Mutating a minibinder against a bacterial glyoxalase/bleomycin resistance protein/dioxygenase

The target was a bacterial glyoxalase/bleomycin resistance protein/dioxygenase: MDYKFSHIGIPTTENKNWDGFYEPGKIHYTEFNKDEYSIEWVKFDADSPMPELMRTVPHVAYFVDNMEDALQGKDILVDTFSPAEGVRVAFIKHNGTPVEFMEVKE

The starting minibinder was: MSAQAALMIYVGHRLLGALAGDDPRARRIARRLVRKFIRRVRRSGSDDLEELVRMLEDMVREFLREAGIDGDPLDLVDDFMGLPPEERRRLRQR

In silico complex, binder last:
Amino acid sequence: MDYKFSHIGIPTTENKNWDGFYEPGKIHYTEFNKDEYSIEWVKFDADSPMPELMRTVPHVAYFVDNMEDALQGKDILVDTFSPAEGVRVAFIKHNGTPVEFMEVKE
Amino acid sequence: MSAQAALMIYVGHRLLGALAGDDPRARRIARRLVRKFIRRVRRSGSDDLEELVRMLEDMVREFLREAGIDGDPLDLVDDFMGLPPEERRRLRQR
């Protein structure tokens, strides 16, 4: 599997000038592609359904060519969902650390 | 596919989605142009950010023309990507 670095997600309790809100996860976020260091800042509302690990520990994200292949044999933290048209993401737990896979639609 | 190409495809989806908004005609145009852009990126085999950004700009230019929306494709791409002025000049050297 070829893992192509995308960004680092860092959870915060501070209010920032958010670029968007992912309502199903109750996640406010900044666009990592705008950040000099490729950081996505994320803030979870108190009622977020996302796992504690995602809400408290920074994650590293990689583009993958095939989501199903990337997830095979992994400890899945959050199964595949689509945060935007043409994009699917999933989170695994790797040695207690959240890792995100991102698949862009052909 | 290179990391740079994957990033540009991600940006292409996000940017044209944002530009098209809720207008069904603009959404249809955006989907077609993003597919065309993806095919161009894949055919190129490029990992050169300058080349990939130019392909993205070409797609945005075509979208604005077809959708009848006023705008500067270079400014829209630069703003969406958050590029600092120095990086913008470097990527567009002639």

None of these binders was made or assayed, so every structure and binding effect is a computed prediction.

1. Ala6Leu changed a residue in the binder's first helix that rested against target Phe63. Predicted affinity rose, and this design became the parent sequence. Leucine kept that contact and also reached target Lys4, probably covering more nonpolar surface than a methyl group could. Elsewhere, the backbone of binder Met1 gained a hydrogen bond to target Lys4, and binder Arg42 formed a salt bridge with target Glu106.

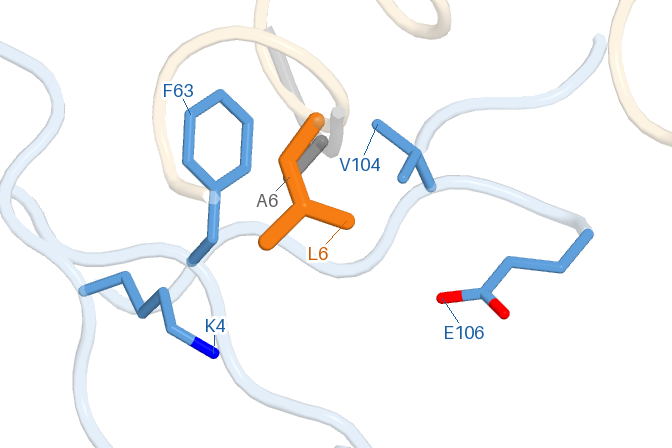
Ala6Leu, with the old side chain in gray, the new one in orange, and target Lys4, Phe63, Val104 and Glu106 in blue. In every panel, a dashed line is a polar contact in that particular model; the text goes by what most predictions agree on, which may be fewer bonds.

2. Leu7Arg replaced a helix 1 residue lying against target Phe32, while Asp79Ala replaced a helix 4 residue grazing target Lys34. Computed binding went up, and both mutations were carried forward. Arginine lay against target Asn33 and hydrogen-bonded to it and to the backbone of target Ser6, although binder Phe80 lost its backbone bond to Asn33. Ala79 stayed peripheral. The new polar contacts may explain the gain, but neither mutation was tried alone.

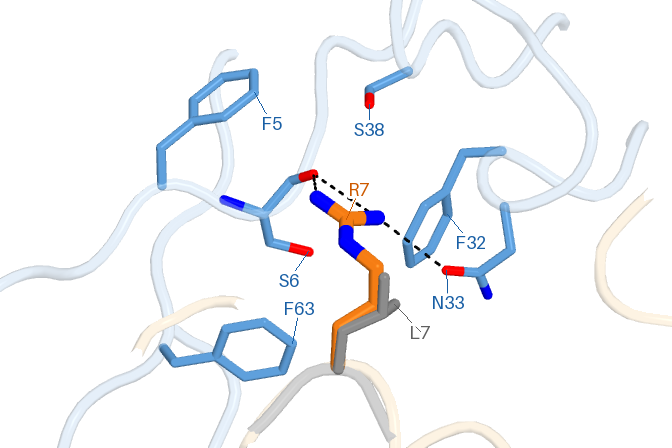
Leu7Arg beside target Ser6, Phe32, Asn33 and Phe63.

3. Tyr10Leu was paired with Met81Arg. Tyr10, in helix 1, covered a hydrophobic patch of target Phe32, Phe63, Val87, Met102 and Val104, whereas Met81, in helix 4, only brushed target Asn33 and Lys34. The pair was predicted to be damaging and was dropped. Leucine touched the same patch, and Arg81 bonded to the backbone of target Asn33. Leucine may have filled the patch less well than an aromatic ring, though Arg81 could share the blame.

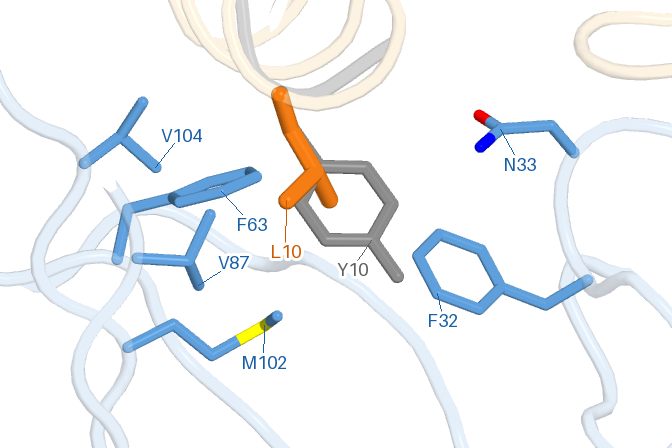
Tyr10Leu among target Phe32, Phe63, Val87, Met102 and Val104.

4. Tyr10Lys altered only the tyrosine on that patch. Predicted affinity fell sharply, so Tyr10 stayed. The model could not place this binder reliably, leaving no contacts to interpret. A likely cause was the cost of exchanging a broad ring for a charged, flexible chain among nonpolar residues.

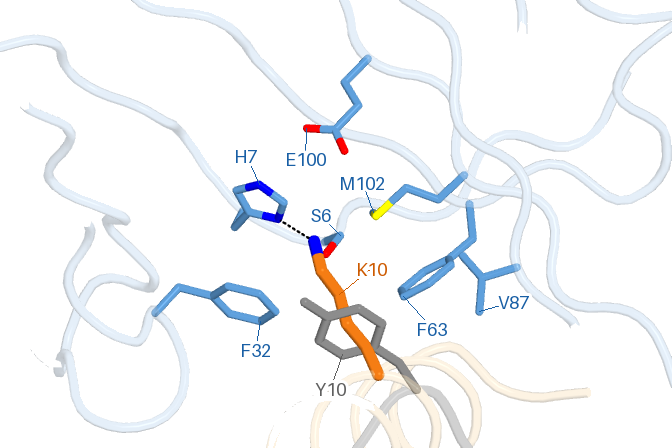
Tyr10Lys with target Phe32, Phe63, Val87 and Met102.

5. Arg7Ser shortened the side chain bonded to target Ser6 and Asn33, and Ile38Tyr enlarged a helix 2 residue touching target Glu106. Computed binding was about level, and the parent sequence was retained. Serine barely reached the target, but Tyr38 contacted both Lys105 and Glu106 there. Binder Arg35 and Arg39 also engaged target Glu106, so gains along helix 2 may have offset the lost hydrogen bonds.

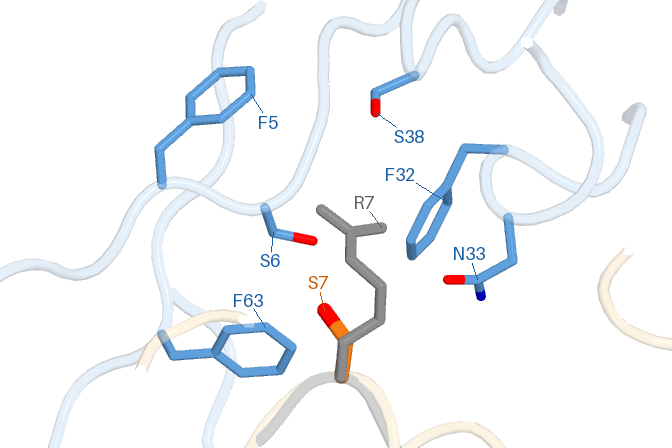
Arg7Ser near target Ser6, Asn33 and Phe63.

6. His13Phe came with Arg42Asn. His13, in helix 1, sat against target Gly86 and Lys105 and hydrogen-bonded to the latter's backbone, while Arg42, in helix 2, paired with target Glu106. Computed binding went down steeply, and neither mutation was kept. Phenylalanine touched target Glu85, Gly86 and Lys105 but could not make the hydrogen bond, and Asn42 had no lasting contact. Losing either polar interaction could have mattered.

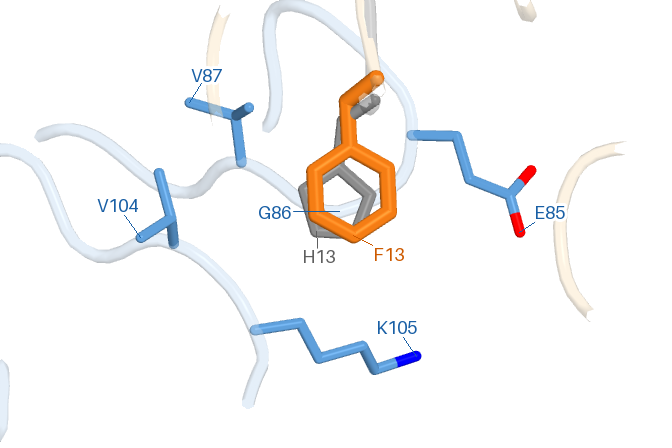
His13Phe beside target Glu85, Gly86 and Lys105.

7. Leu6Ala removed the leucine touching target Lys4 and Phe63, and Gly82Ala changed a loop residue skimming target Lys34. The design was predicted to be strongly damaging and was discarded. Ala82 settled against target Lys34, but binder positions 1 and 6 both lost hold of target Lys4. This mirrored design 1 and suggested that bulk at position 6 mattered, although losing a flexible glycine may also have hurt.

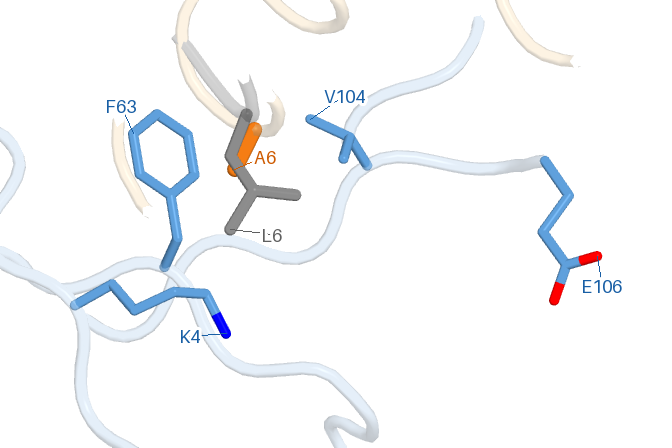
Leu6Ala with target Lys4, Phe63, Val104 and Glu106.

8. His13Arg replaced just the histidine lying against target Gly86 and Lys105. Predicted affinity fell far below that of the parent sequence, which was retained. Arginine preserved the backbone hydrogen bond to target Lys105 but no longer packed against that residue, and binder Arg7 lost its contacts with target Asn33. The bond alone was apparently insufficient, and histidine's compact shape may have helped seat the helix.

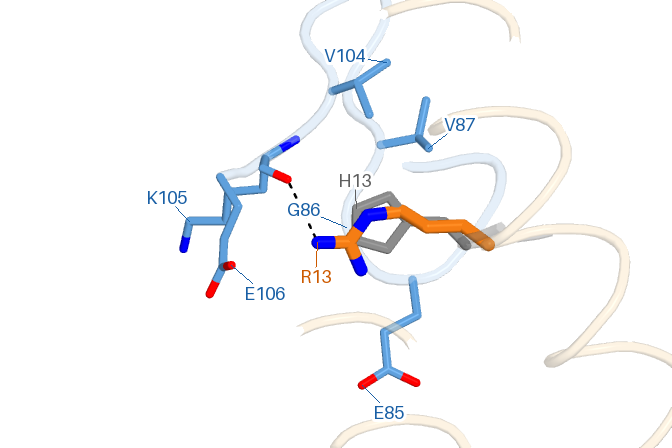
His13Arg near target Gly86, Val104 and Lys105.

9. Arg27Lys exchanged one positive residue for another in helix 2, where arginine formed a salt bridge with target Glu85. The mutation was predicted to be tolerated, without a gain, and was not adopted. Lysine made no persistent contact, suggesting that this bridge contributed little, as is common for solvent-exposed charge pairs.

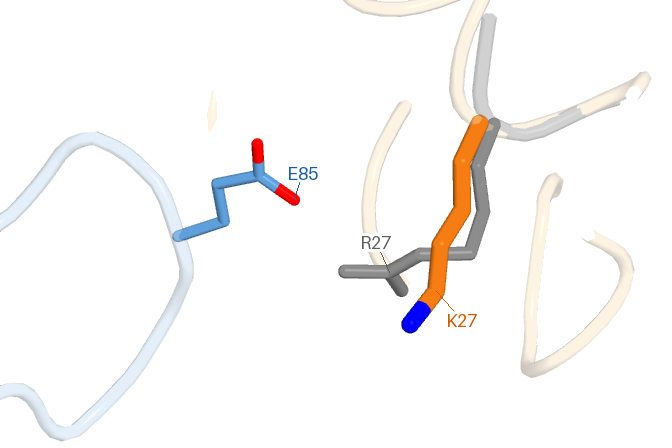
Arg27Lys and target Glu85.

10. Val11Ser and His13Thr both changed helix 1, where valine touched target Asn33 and histidine held target Gly86 and Lys105. Computed binding went down, and the parent sequence stood. Ser11 gained hydrogen bonds to target Glu31 and Asn33, but Thr13 made only glancing contacts and binder Tyr10 lost target Phe63. Threonine was probably too short to substitute for histidine, though its effect was not isolated.

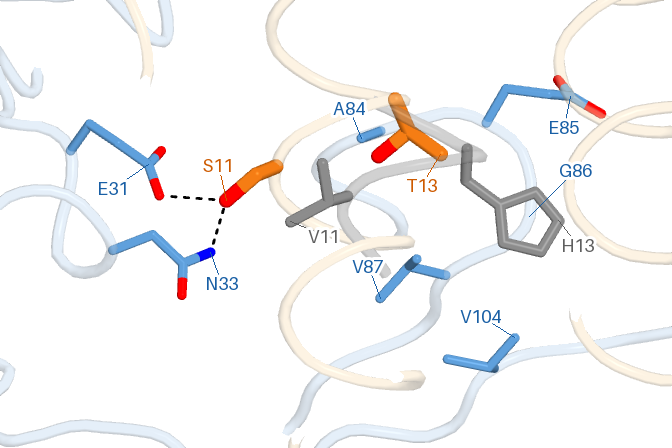
His13Thr and Val11Ser with target Glu31, Asn33, Glu85 and Val87.

11. Leu49Arg, in helix 3, and Pro84Ser, in a loop, changed two residues with no stable target contact. The pair was predicted to be advantageous, and both entered the parent sequence. Neither new residue engaged the target steadily, although binder Arg7 now also lay against target Phe32. The contacts offered no clear explanation for the gain.

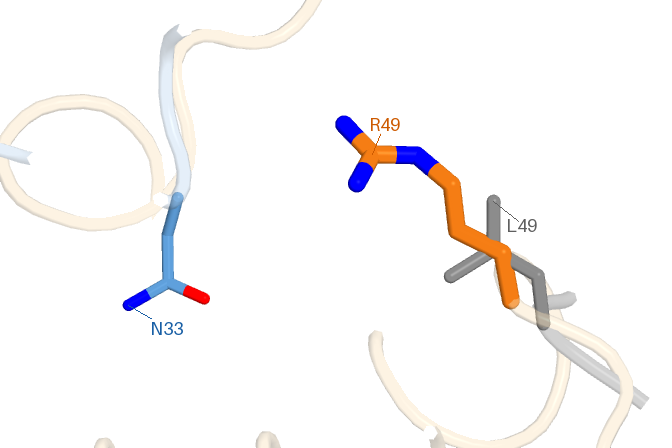
Leu49Arg with target Asn33.

12. Met1Glu changed the binder's first residue, whose backbone bonded to target Lys4, and Gly12Ala changed a helix 1 residue with no regular target partner. Predicted affinity hardly moved, and both were set aside. Glu1 kept the bond, as expected for a backbone interaction, while bringing its negative charge near target Glu106. Ala12 remained uninvolved.

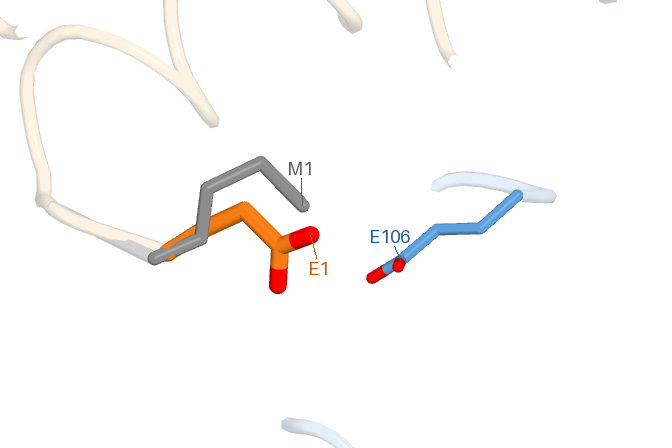
Met1Glu near target Glu106.

13. Tyr10Trp enlarged the ring on the hydrophobic patch, and Arg14His replaced a helix 1 arginine that hydrogen-bonded to target Tyr29 and formed a salt bridge with target Glu31. Predicted affinity fell, so the parent sequence remained. Tryptophan covered the patch and added target Val89, but His14 lost both polar interactions and lay against target Ala84 and Val87. That loss may have outweighed any extra packing.

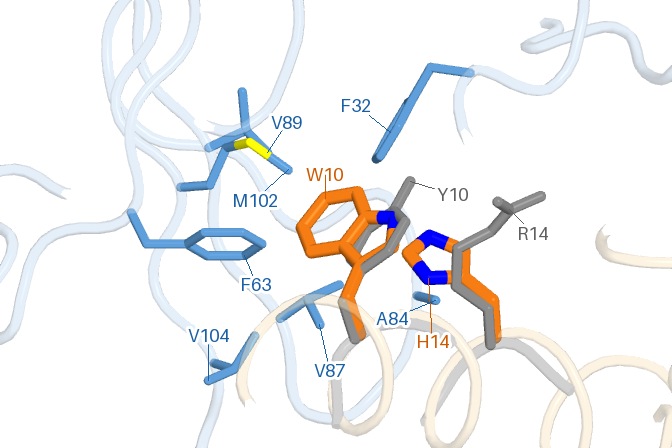
Tyr10Trp and Arg14His among target Phe32, Phe63, Ala84, Val87 and Val89.

14. Tyr10His and Arg14Ser put smaller residues at the same positions, one on the patch and one bonded to target Tyr29 and Glu31. This combination was predicted to be highly damaging and was rejected. His10 touched the same residues as tyrosine, while Ser14 merely grazed target Ala84 and Val87. A more polar ring and the missing arginine bonds probably both contributed.

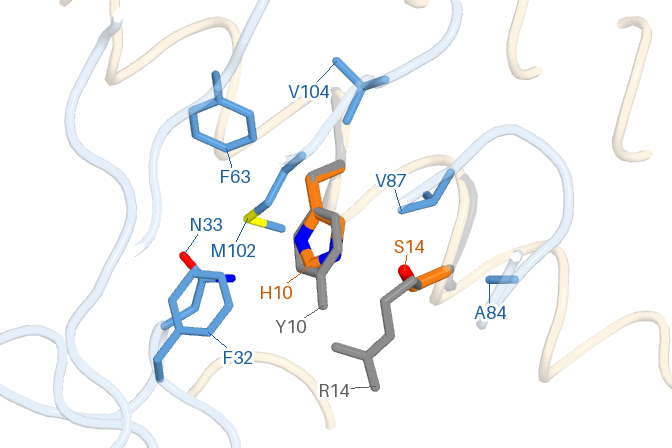
Tyr10His and Arg14Ser among target Phe32, Phe63, Ala84 and Val87.

15. Arg7Tyr replaced the arginine contacting target Ser6, Phe32 and Asn33, and Met81Leu altered a marginal contact with target Asn33 and Lys34. Computed binding went down markedly, and the design was dropped. Tyrosine touched target Phe32 and bonded to the backbone of target Asn33, but the Ser6 bond vanished and binder Leu6 lost target Lys4. Leu81 remained marginal. Since serine had also lost the Ser6 bond in a tolerated design, a poor fit of the rigid ring seemed a likelier cause.

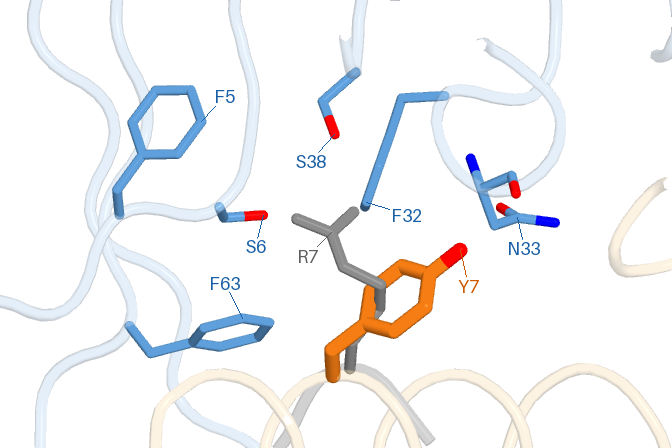
Arg7Tyr beside target Ser6, Phe32 and Asn33.

16. Arg14Glu and Arg49Glu reversed two charges, the first engaged with target Tyr29 and Glu31 and the second lacking a steady partner. Predicted affinity fell a long way, and both arginines were kept. Glu14 lost both interactions and was plausibly repelled by target Glu31, while binder Arg7 lost its bond to target Ser6. Glu49 made no lasting contact, but design 11 cautioned against dismissing that position.

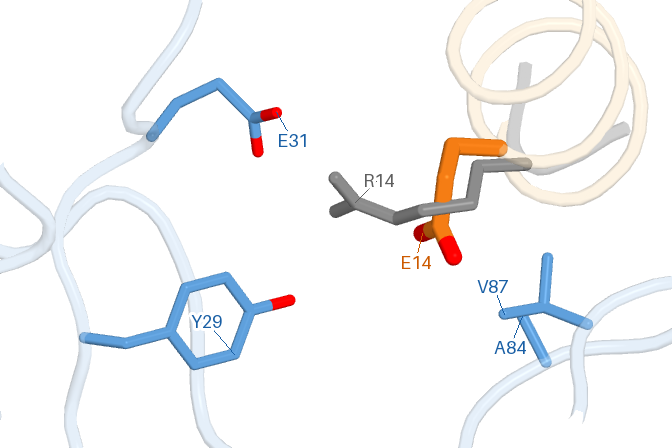
Arg14Glu with target Tyr29, Glu31, Ala84 and Val87.

17. Leu6Trp enlarged the residue on target Lys4 and Phe63, and Ile38Asn made the one on target Glu106 polar. Computed binding was essentially unchanged, and the parent sequence was kept. Tryptophan additionally reached target Val104 and Glu106, and Asn38 bonded to the backbone of target Lys105. Binder Met1 and Ala3 lost target Lys4, however, perhaps cancelling those gains.

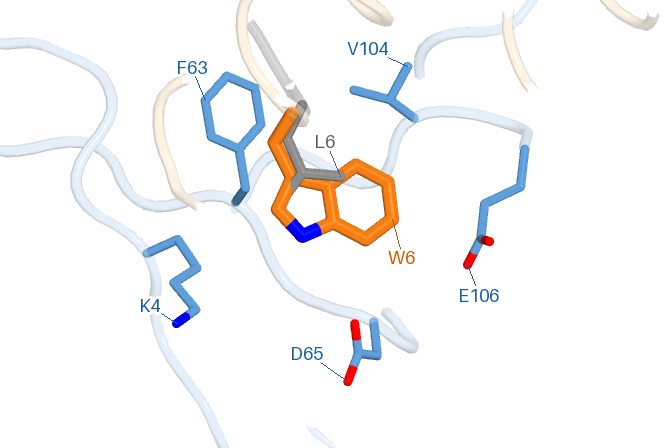
Leu6Trp among target Lys4, Phe63, Val104 and Glu106.

The best overall was design 11, carrying Ala6Leu, Leu7Arg, Leu49Arg, Asp79Ala and Pro84Ser. Its predicted binding was far better than that of the starting minibinder, and its interface was modelled with confidence.

Its sequence was: MSAQALRMIYVGHRLLGALAGDDPRARRIARRLVRKFIRRVRRSGSDDREELVRMLEDMVREFLREAGIDGDPLDLVDAFMGLSPEERRRLRQR

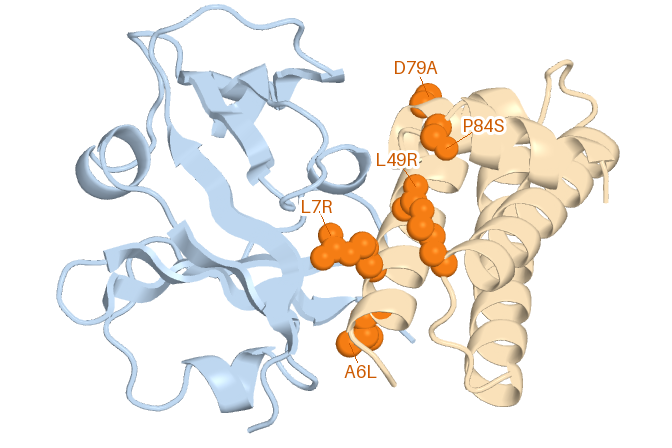
The final complex, with the target in pale blue, the binder in pale orange and side chains that differ from the start as orange spheres.

The predictions favored an interface carried by the binder's first helix, with a hydrophobic center and polar contacts around it. Position 10 did best with tyrosine on the target's hydrophobic patch, and position 6 with a nonpolar side chain larger than alanine against target Lys4 and Phe63. Histidine was preferred at position 13, where it both packed against and hydrogen-bonded to target Lys105. Arginine suited position 14, facing target Tyr29 and Glu31, and position 7, facing target Ser6 and Asn33, although Ser7 was tolerated alongside Tyr38. Binder positions 1, 27 and 38 appeared more permissive.

The predictions argued most directly against lysine at position 10 and arginine at position 13. Paired mutations also disfavored the other replacements tried at those sites, alanine at 6, tyrosine at 7 and loss of the arginine at 14. Extra contacts did not reliably raise computed binding when existing ones were lost in exchange.